Scientist: A lone histidine sits among hydrophobic side chains at this site on our target, a nuclear transport factor 2 family protein from Betaproteobacteria.

The target sequence is: MSNPSIEQPLTGRTLQATSHESECEAIRSIERTRLTALVEGNIKDARPIHASEFQLITPIGMTLSKDQYLGAISAGVLKYHAWDPKHIDVRLNGPVAVIRYQSSMEVTFGPHYIPRTEYWHTDIYESSEDTWQIVWSQATEIRPVD

The starting minibinder is: MRSRSRSRRIREKVKKILEEFIEFAKRKKKKMKKKGKDNENFIDFIILLLMKQYLYLVIEREVR

The predicted pose of the binder on its target:
Amino acid sequence: MSNPSIEQPLTGRTLQATSHESECEAIRSIERTRLTALVEGNIKDARPIHASEFQLITPIGMTLSKDQYLGAISAGVLKYHAWDPKHIDVRLNGPVAVIRYQSSMEVTFGPHYIPRTEYWHTDIYESSEDTWQIVWSQATEIRPVD
Amino acid sequence: MRSRSRSRRIREKVKKILEEFIEFAKRKKKKMKKKGKDNENFIDFIILLLMKQYLYLVIEREVR
Repeated sequence: MSNPSIEQPLTGRTLQATSHESECEAIRSIERTRLTALVEGNIKDARPIHASEFQLITPIGMTLSKDQYLGAISAGVLKYHAWDPKHIDVRLNGPVAVIRYQSSMEVTFGPHYIPRTEYWHTDIYESSEDTWQIVWSQATEIRPVD
Repeated sequence: MRSRSRSRRIREKVKKILEEFIEFAKRKKKKMKKKGKDNENFIDFIILLLMKQYLYLVIEREVR
């Protein structure tokens, strides 16, 4: 239980609350860094953020492994032109973080350009040896209601 | 609305999309610096996956 100060930040740390919020913000920062790397096609920066067992789950129930996903981007088969997340909600519990956010994403799938479309994203991060990596990512298209 | 006409338009759209993905795969494999069965299989697999997902979205939107 903590009382925020109106005039000053907490001077004698409330370590539990401060550590939790700091870690949530760190995870948001990692996700934004991951998206930037993917949009830039910067596989060198993207690779260490993805766990070796990482899987992307597509809307039709197919999966891509880390090597398949990053390889598709490296080969120019999958290209993100934009991936703009809105507020990233984080649920952190020990070494596991589940994040959820909406994004506006513009992508080319092979020869086909898909203009900006809205998606819900659910990603799962795990911490191992004080390092957060993404282990699962799933995107669901938000379709216009008729 | 005539269902035969709509069905024909959907089939033609699907065929065009299939042809575009097949041609894209051929171009990517032709441009590969390092050829090999594993690399070609990787390109074919990824393009098939993307094609299925794209076709699913296109067909669902046409049926609505």

What does the binder substitution I47Q, in helix 2, do?

Colleague: It comes out behind in the prediction. Every structure and outcome here is computed by a model, not measured. Neither the start nor this variant settles into a reliable pose, so contacts cannot explain the result.

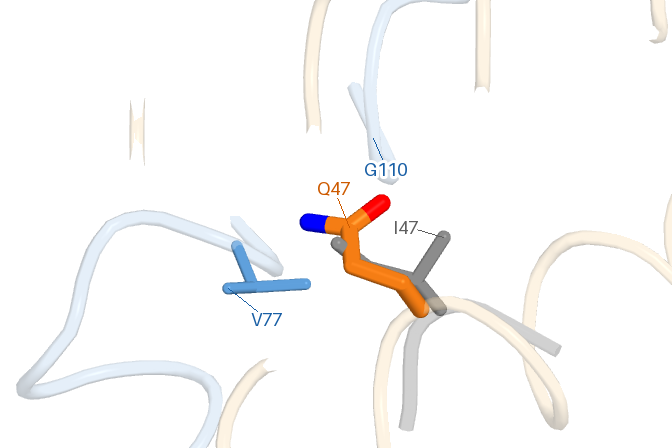
I47Q near target V77 and G110, with the old side chain gray, the new one orange and target residues blue. Each close-up shows one of several predicted models, with close polar atoms joined by dashes; the discussion ignores those that don't recur across predictions.

Scientist: What about L57F/R61L, further along that helix?

Colleague: That is also a poorer predicted binder than the start, which we keep. The helix becomes more hydrophobic, but its placement on the target remains uncertain.

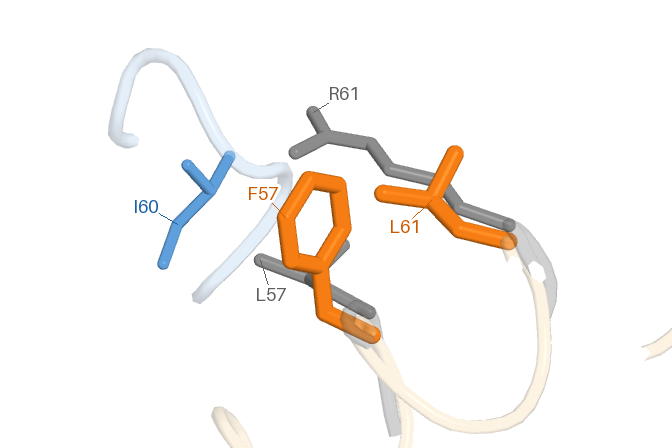
L57F/R61L near target I60, with the old binder laid onto the new pose.

Scientist: And L57R?

Colleague: It comes out ahead in the prediction and becomes the best design so far. There is now a credible pose, with binder R57 lying against target I114, hydrogen bonding to T117 and forming a salt bridge with E141. Arginine probably suits this spot because it adds a charged tip, which leucine lacks, to a nonpolar stem.

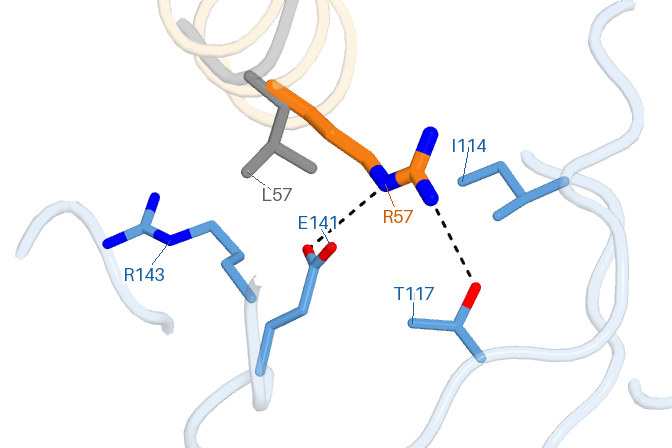
L57R with target I114, T117, E141 and R143.

Scientist: Building on that, how does Q53E fare?

Colleague: It is a better predicted binder and is carried forward. The glutamine already hydrogen bonds to target T58 and touches I60 and F109. Glutamate keeps all that, packs against T58 and adds a hydrogen bond to the I60 backbone. A carboxylate may fit better because both its oxygens accept hydrogen bonds. Binder K28 also reaches target V77.

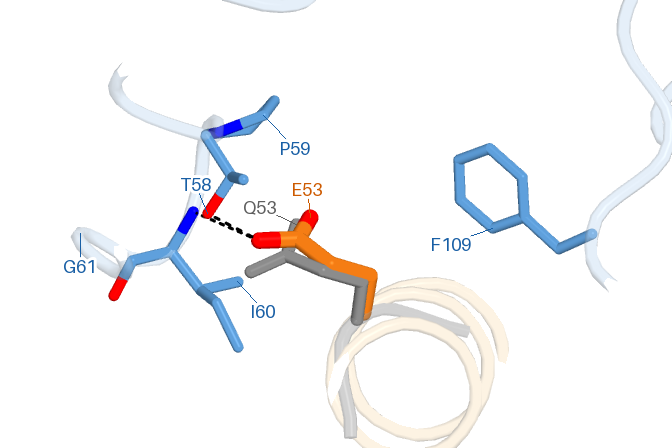
Q53E with target T58, P59, I60, G61 and F109.

Scientist: What happens with L50P?

Colleague: The variant falls behind in the prediction. Leucine rests on the target's hydrophobic V77, L78 and F109, whereas proline meets M62, L64 and Q68 in a shifted pose, and binder L49 loses target M62 and L64. Proline probably distorts helix 2.

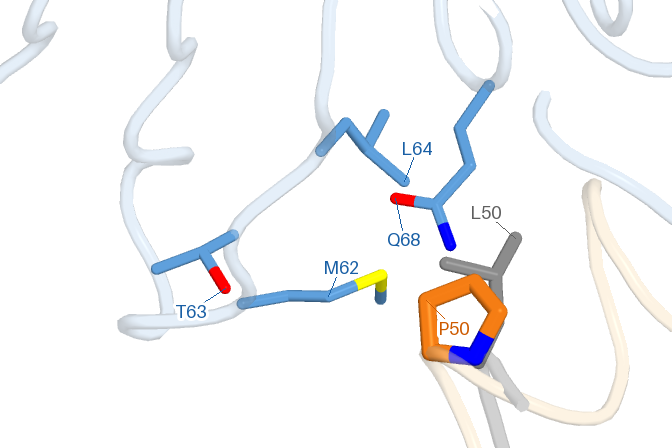
L50P near target M62, T63, L64 and Q68, with the old binder laid onto the new pose.

Scientist: And F45I, in the same helix?

Colleague: It gives a poorer predicted binder. The ring covers target L64 and Q68, while isoleucine only grazes Q68, apparently lacking the reach. Some contacts appear elsewhere, but binder E53 loses its hydrogen bond to the target's I60 backbone.

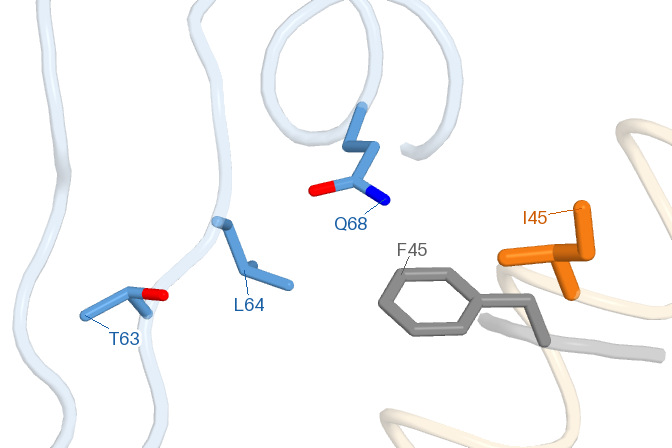
F45I with target T63, L64 and Q68.

Scientist: Over in helix 1, what does F24Q do?

Colleague: It lands far behind in the prediction. Phenylalanine lies across the target's loop residues V77, G110 and P111, and with glutamine there is no dependable pose. A polar amide seems a poor replacement for a ring on this nonpolar surface.

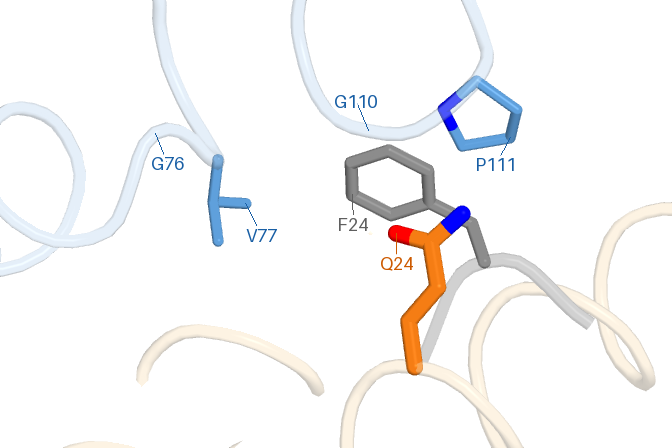
F24Q with target G76, V77, G110 and P111.

Scientist: How about E20D/L49V, one in each helix?

Colleague: Together they make a better predicted binder, now the best design so far. Binder D20 keeps the hydrogen bond to the target's histidine, H112, and also nestles against it. Binder V49 touches target M62 and L64, as leucine does. Elsewhere, binder K52 gains target I60 and binder R64 bonds to the backbone of target P144, though binder Y54 loses its hydrogen bond to H112. Shorter side chains may fit more snugly, but neither substitution can take the credit alone.

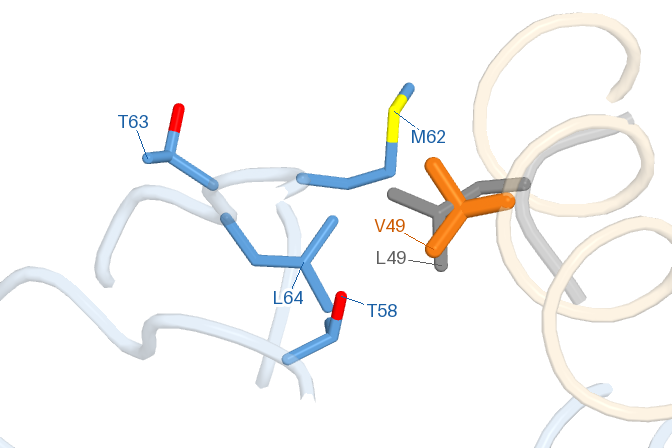
L49V with target T58, M62, T63 and L64.

Scientist: What does I46L do in helix 2?

Colleague: It makes a far poorer predicted binder. Isoleucine spans target Q68, A72 and V77, but leucine misses V77. Binder K28 loses V77 too, and binder F45 loses target L64. These side chains are isomers, so where they branch probably matters.

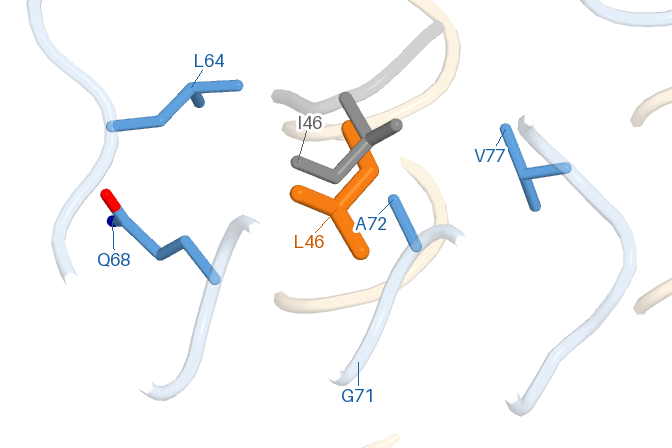
I46L with target L64, Q68, G71, A72 and V77.

Scientist: And K52E?

Colleague: The prediction puts it behind. Lysine lies along target I60, which glutamate hardly reaches. Lysine's longer hydrocarbon stem may suit that residue, although the charge reversal could also contribute.

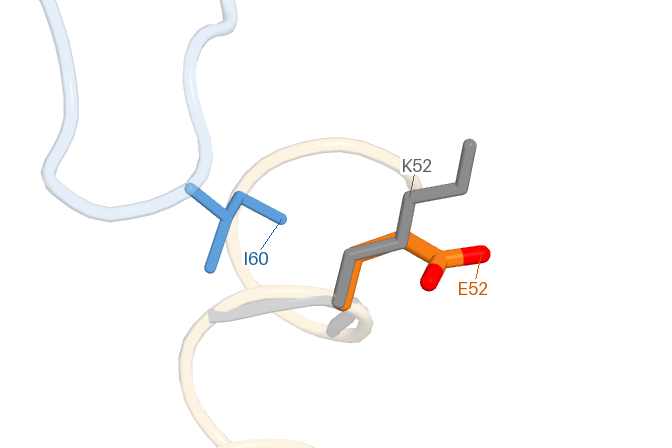
K52E with target I60.

Scientist: What comes of K33R/I46L?

Colleague: This variant comes out far behind in the prediction. Binder position 33, in helix 1, has no lasting target contact with either side chain. Binder L46 again misses target V77, much as with I46L alone.

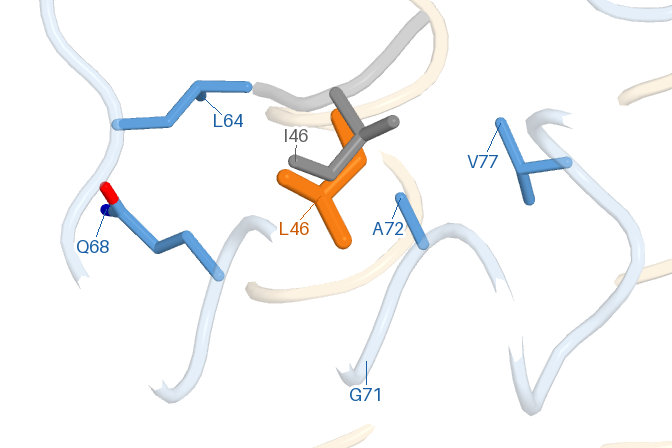
I46L beside target L64, Q68, G71, A72 and V77.

Scientist: How does Y54K, in helix 2, fare?

Colleague: It is a much poorer predicted binder. Tyrosine sits against target H112 and I114, while lysine touches F109 and H112, and binder L50 loses target L78. A flexible, charged chain probably cannot cover this surface as a flat ring does.

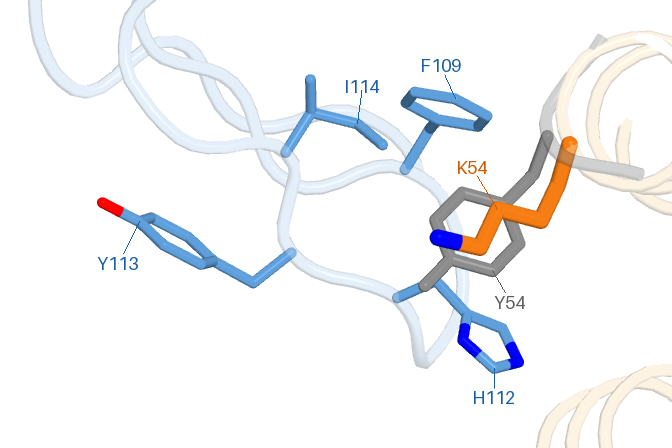
Y54K with target F109, H112, Y113 and I114.

Scientist: And D20E/F42E?

Colleague: The pair finishes behind in the prediction. Binder position 20 keeps its contacts with target H112. In helix 2, position 42 trades packing against target Q68 and G71 for a hydrogen bond to Q68. Losing the ring is a plausible cause, but this variant does not separate the substitutions.

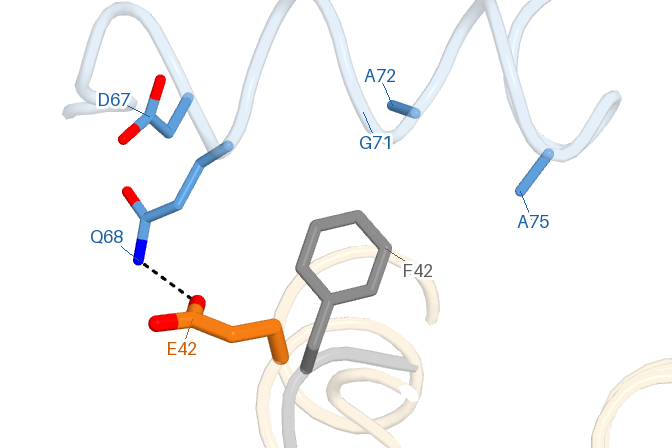
F42E with target D67, Q68, G71, A72 and A75.

Scientist: What about Y56H?

Colleague: It comes out about level in the prediction, and the tyrosine stays. Either ring rests on target I60, which may explain the tolerance, although binder K52 loses its own contact there.

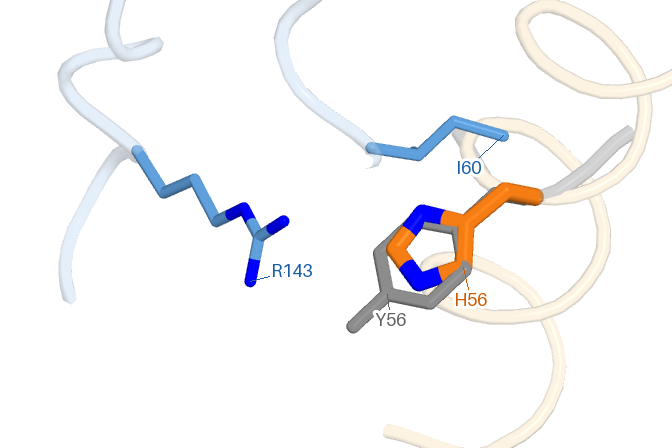
Y56H with target I60 and R143.

Scientist: What does I46L/E60M give?

Colleague: A far poorer predicted binder. Binder L46 lacks the contact with target V77, and binder E60's salt bridge with target R143 gives way to a glancing touch from methionine. Since I46L alone is a large setback, the cost of losing the bridge is unclear.

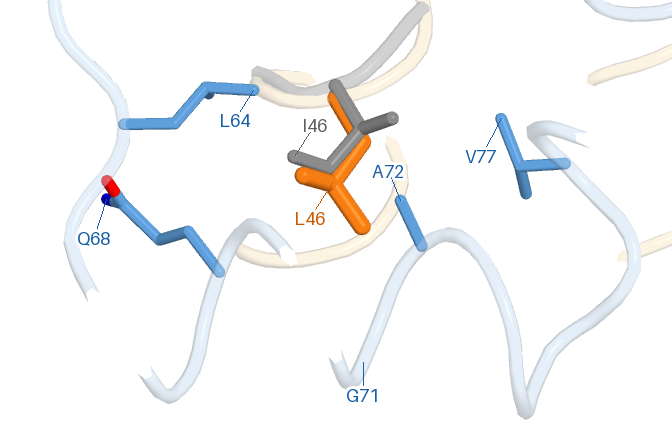
I46L among target L64, Q68, G71, A72 and V77.

Scientist: And I43A, early in helix 2?

Colleague: It drops far behind in the prediction. Isoleucine only brushes target A75 and V77, and alanine makes no persistent contact, which hardly explains so large an effect. Binder F45 and K52 lose target L64 and I60 respectively, so the isoleucine may support the binder's shape.

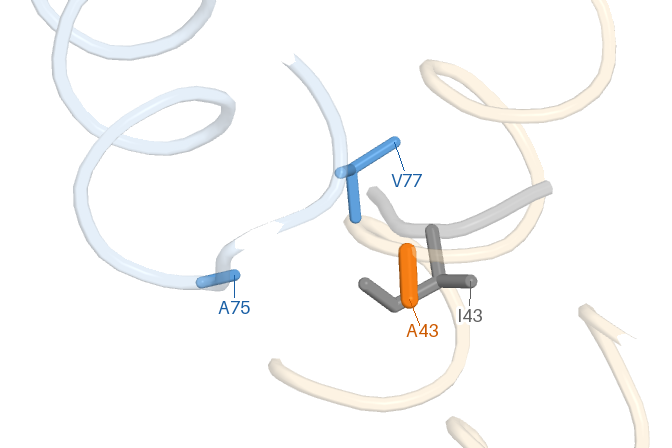
I43A with target A75 and V77.

Scientist: How does F24Y/I46L do?

Colleague: It is a much poorer predicted binder. Tyrosine keeps the phenylalanine's contacts with target V77, G110 and P111, while binder L46 again loses V77. I46L could account for the result, leaving the effect of F24Y unknown.

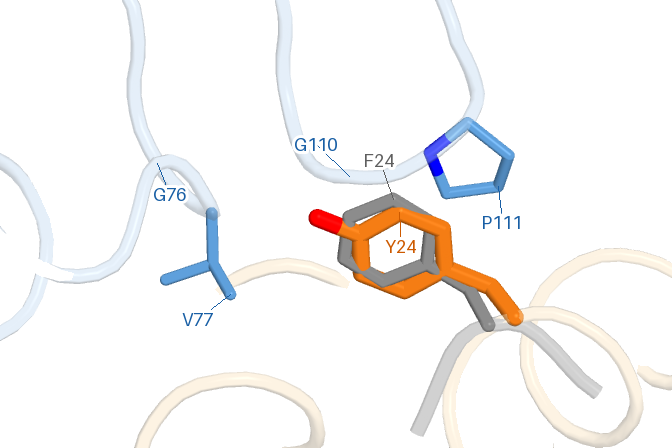
F24Y with target G76, V77, G110 and P111.

Scientist: Which design is best overall?

Colleague: The one carrying E20D/L49V/Q53E/L57R, a far better predicted binder than the start, with a confidently modelled interface.

Its sequence is: MRSRSRSRRIREKVKKILEDFIEFAKRKKKKMKKKGKDNENFIDFIILVLMKEYLYRVIEREVR

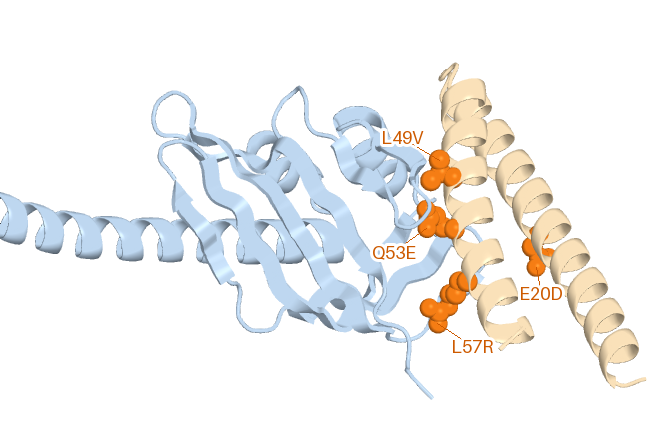
The final complex, with the target pale blue, the binder pale orange and side chains that differ from the start as orange spheres.

Scientist: So what does this target want from a binder?

Colleague: The predictions favor a hydrophobic core with polar partners alongside. Binder F24, I46 and L50 gather around target V77, binder F45 covers target L64 and Q68, and binder Y54 lies on target H112 and I114. Beside them, the predictions favor glutamate at binder 53 for target T58 and the I60 backbone, and arginine at binder 57 for target T117 and E141. Binder D20 and V49 are favored as a pair, and position 56 accepts tyrosine or histidine.

In the binder, the predictions argue against giving up the rings at 24, 45 and 54, and perhaps 42, and against proline at 50, glutamate at 52 or alanine at 43. Shape appears to count as well as hydrophobicity, since every variant with leucine in place of I46 comes out far behind.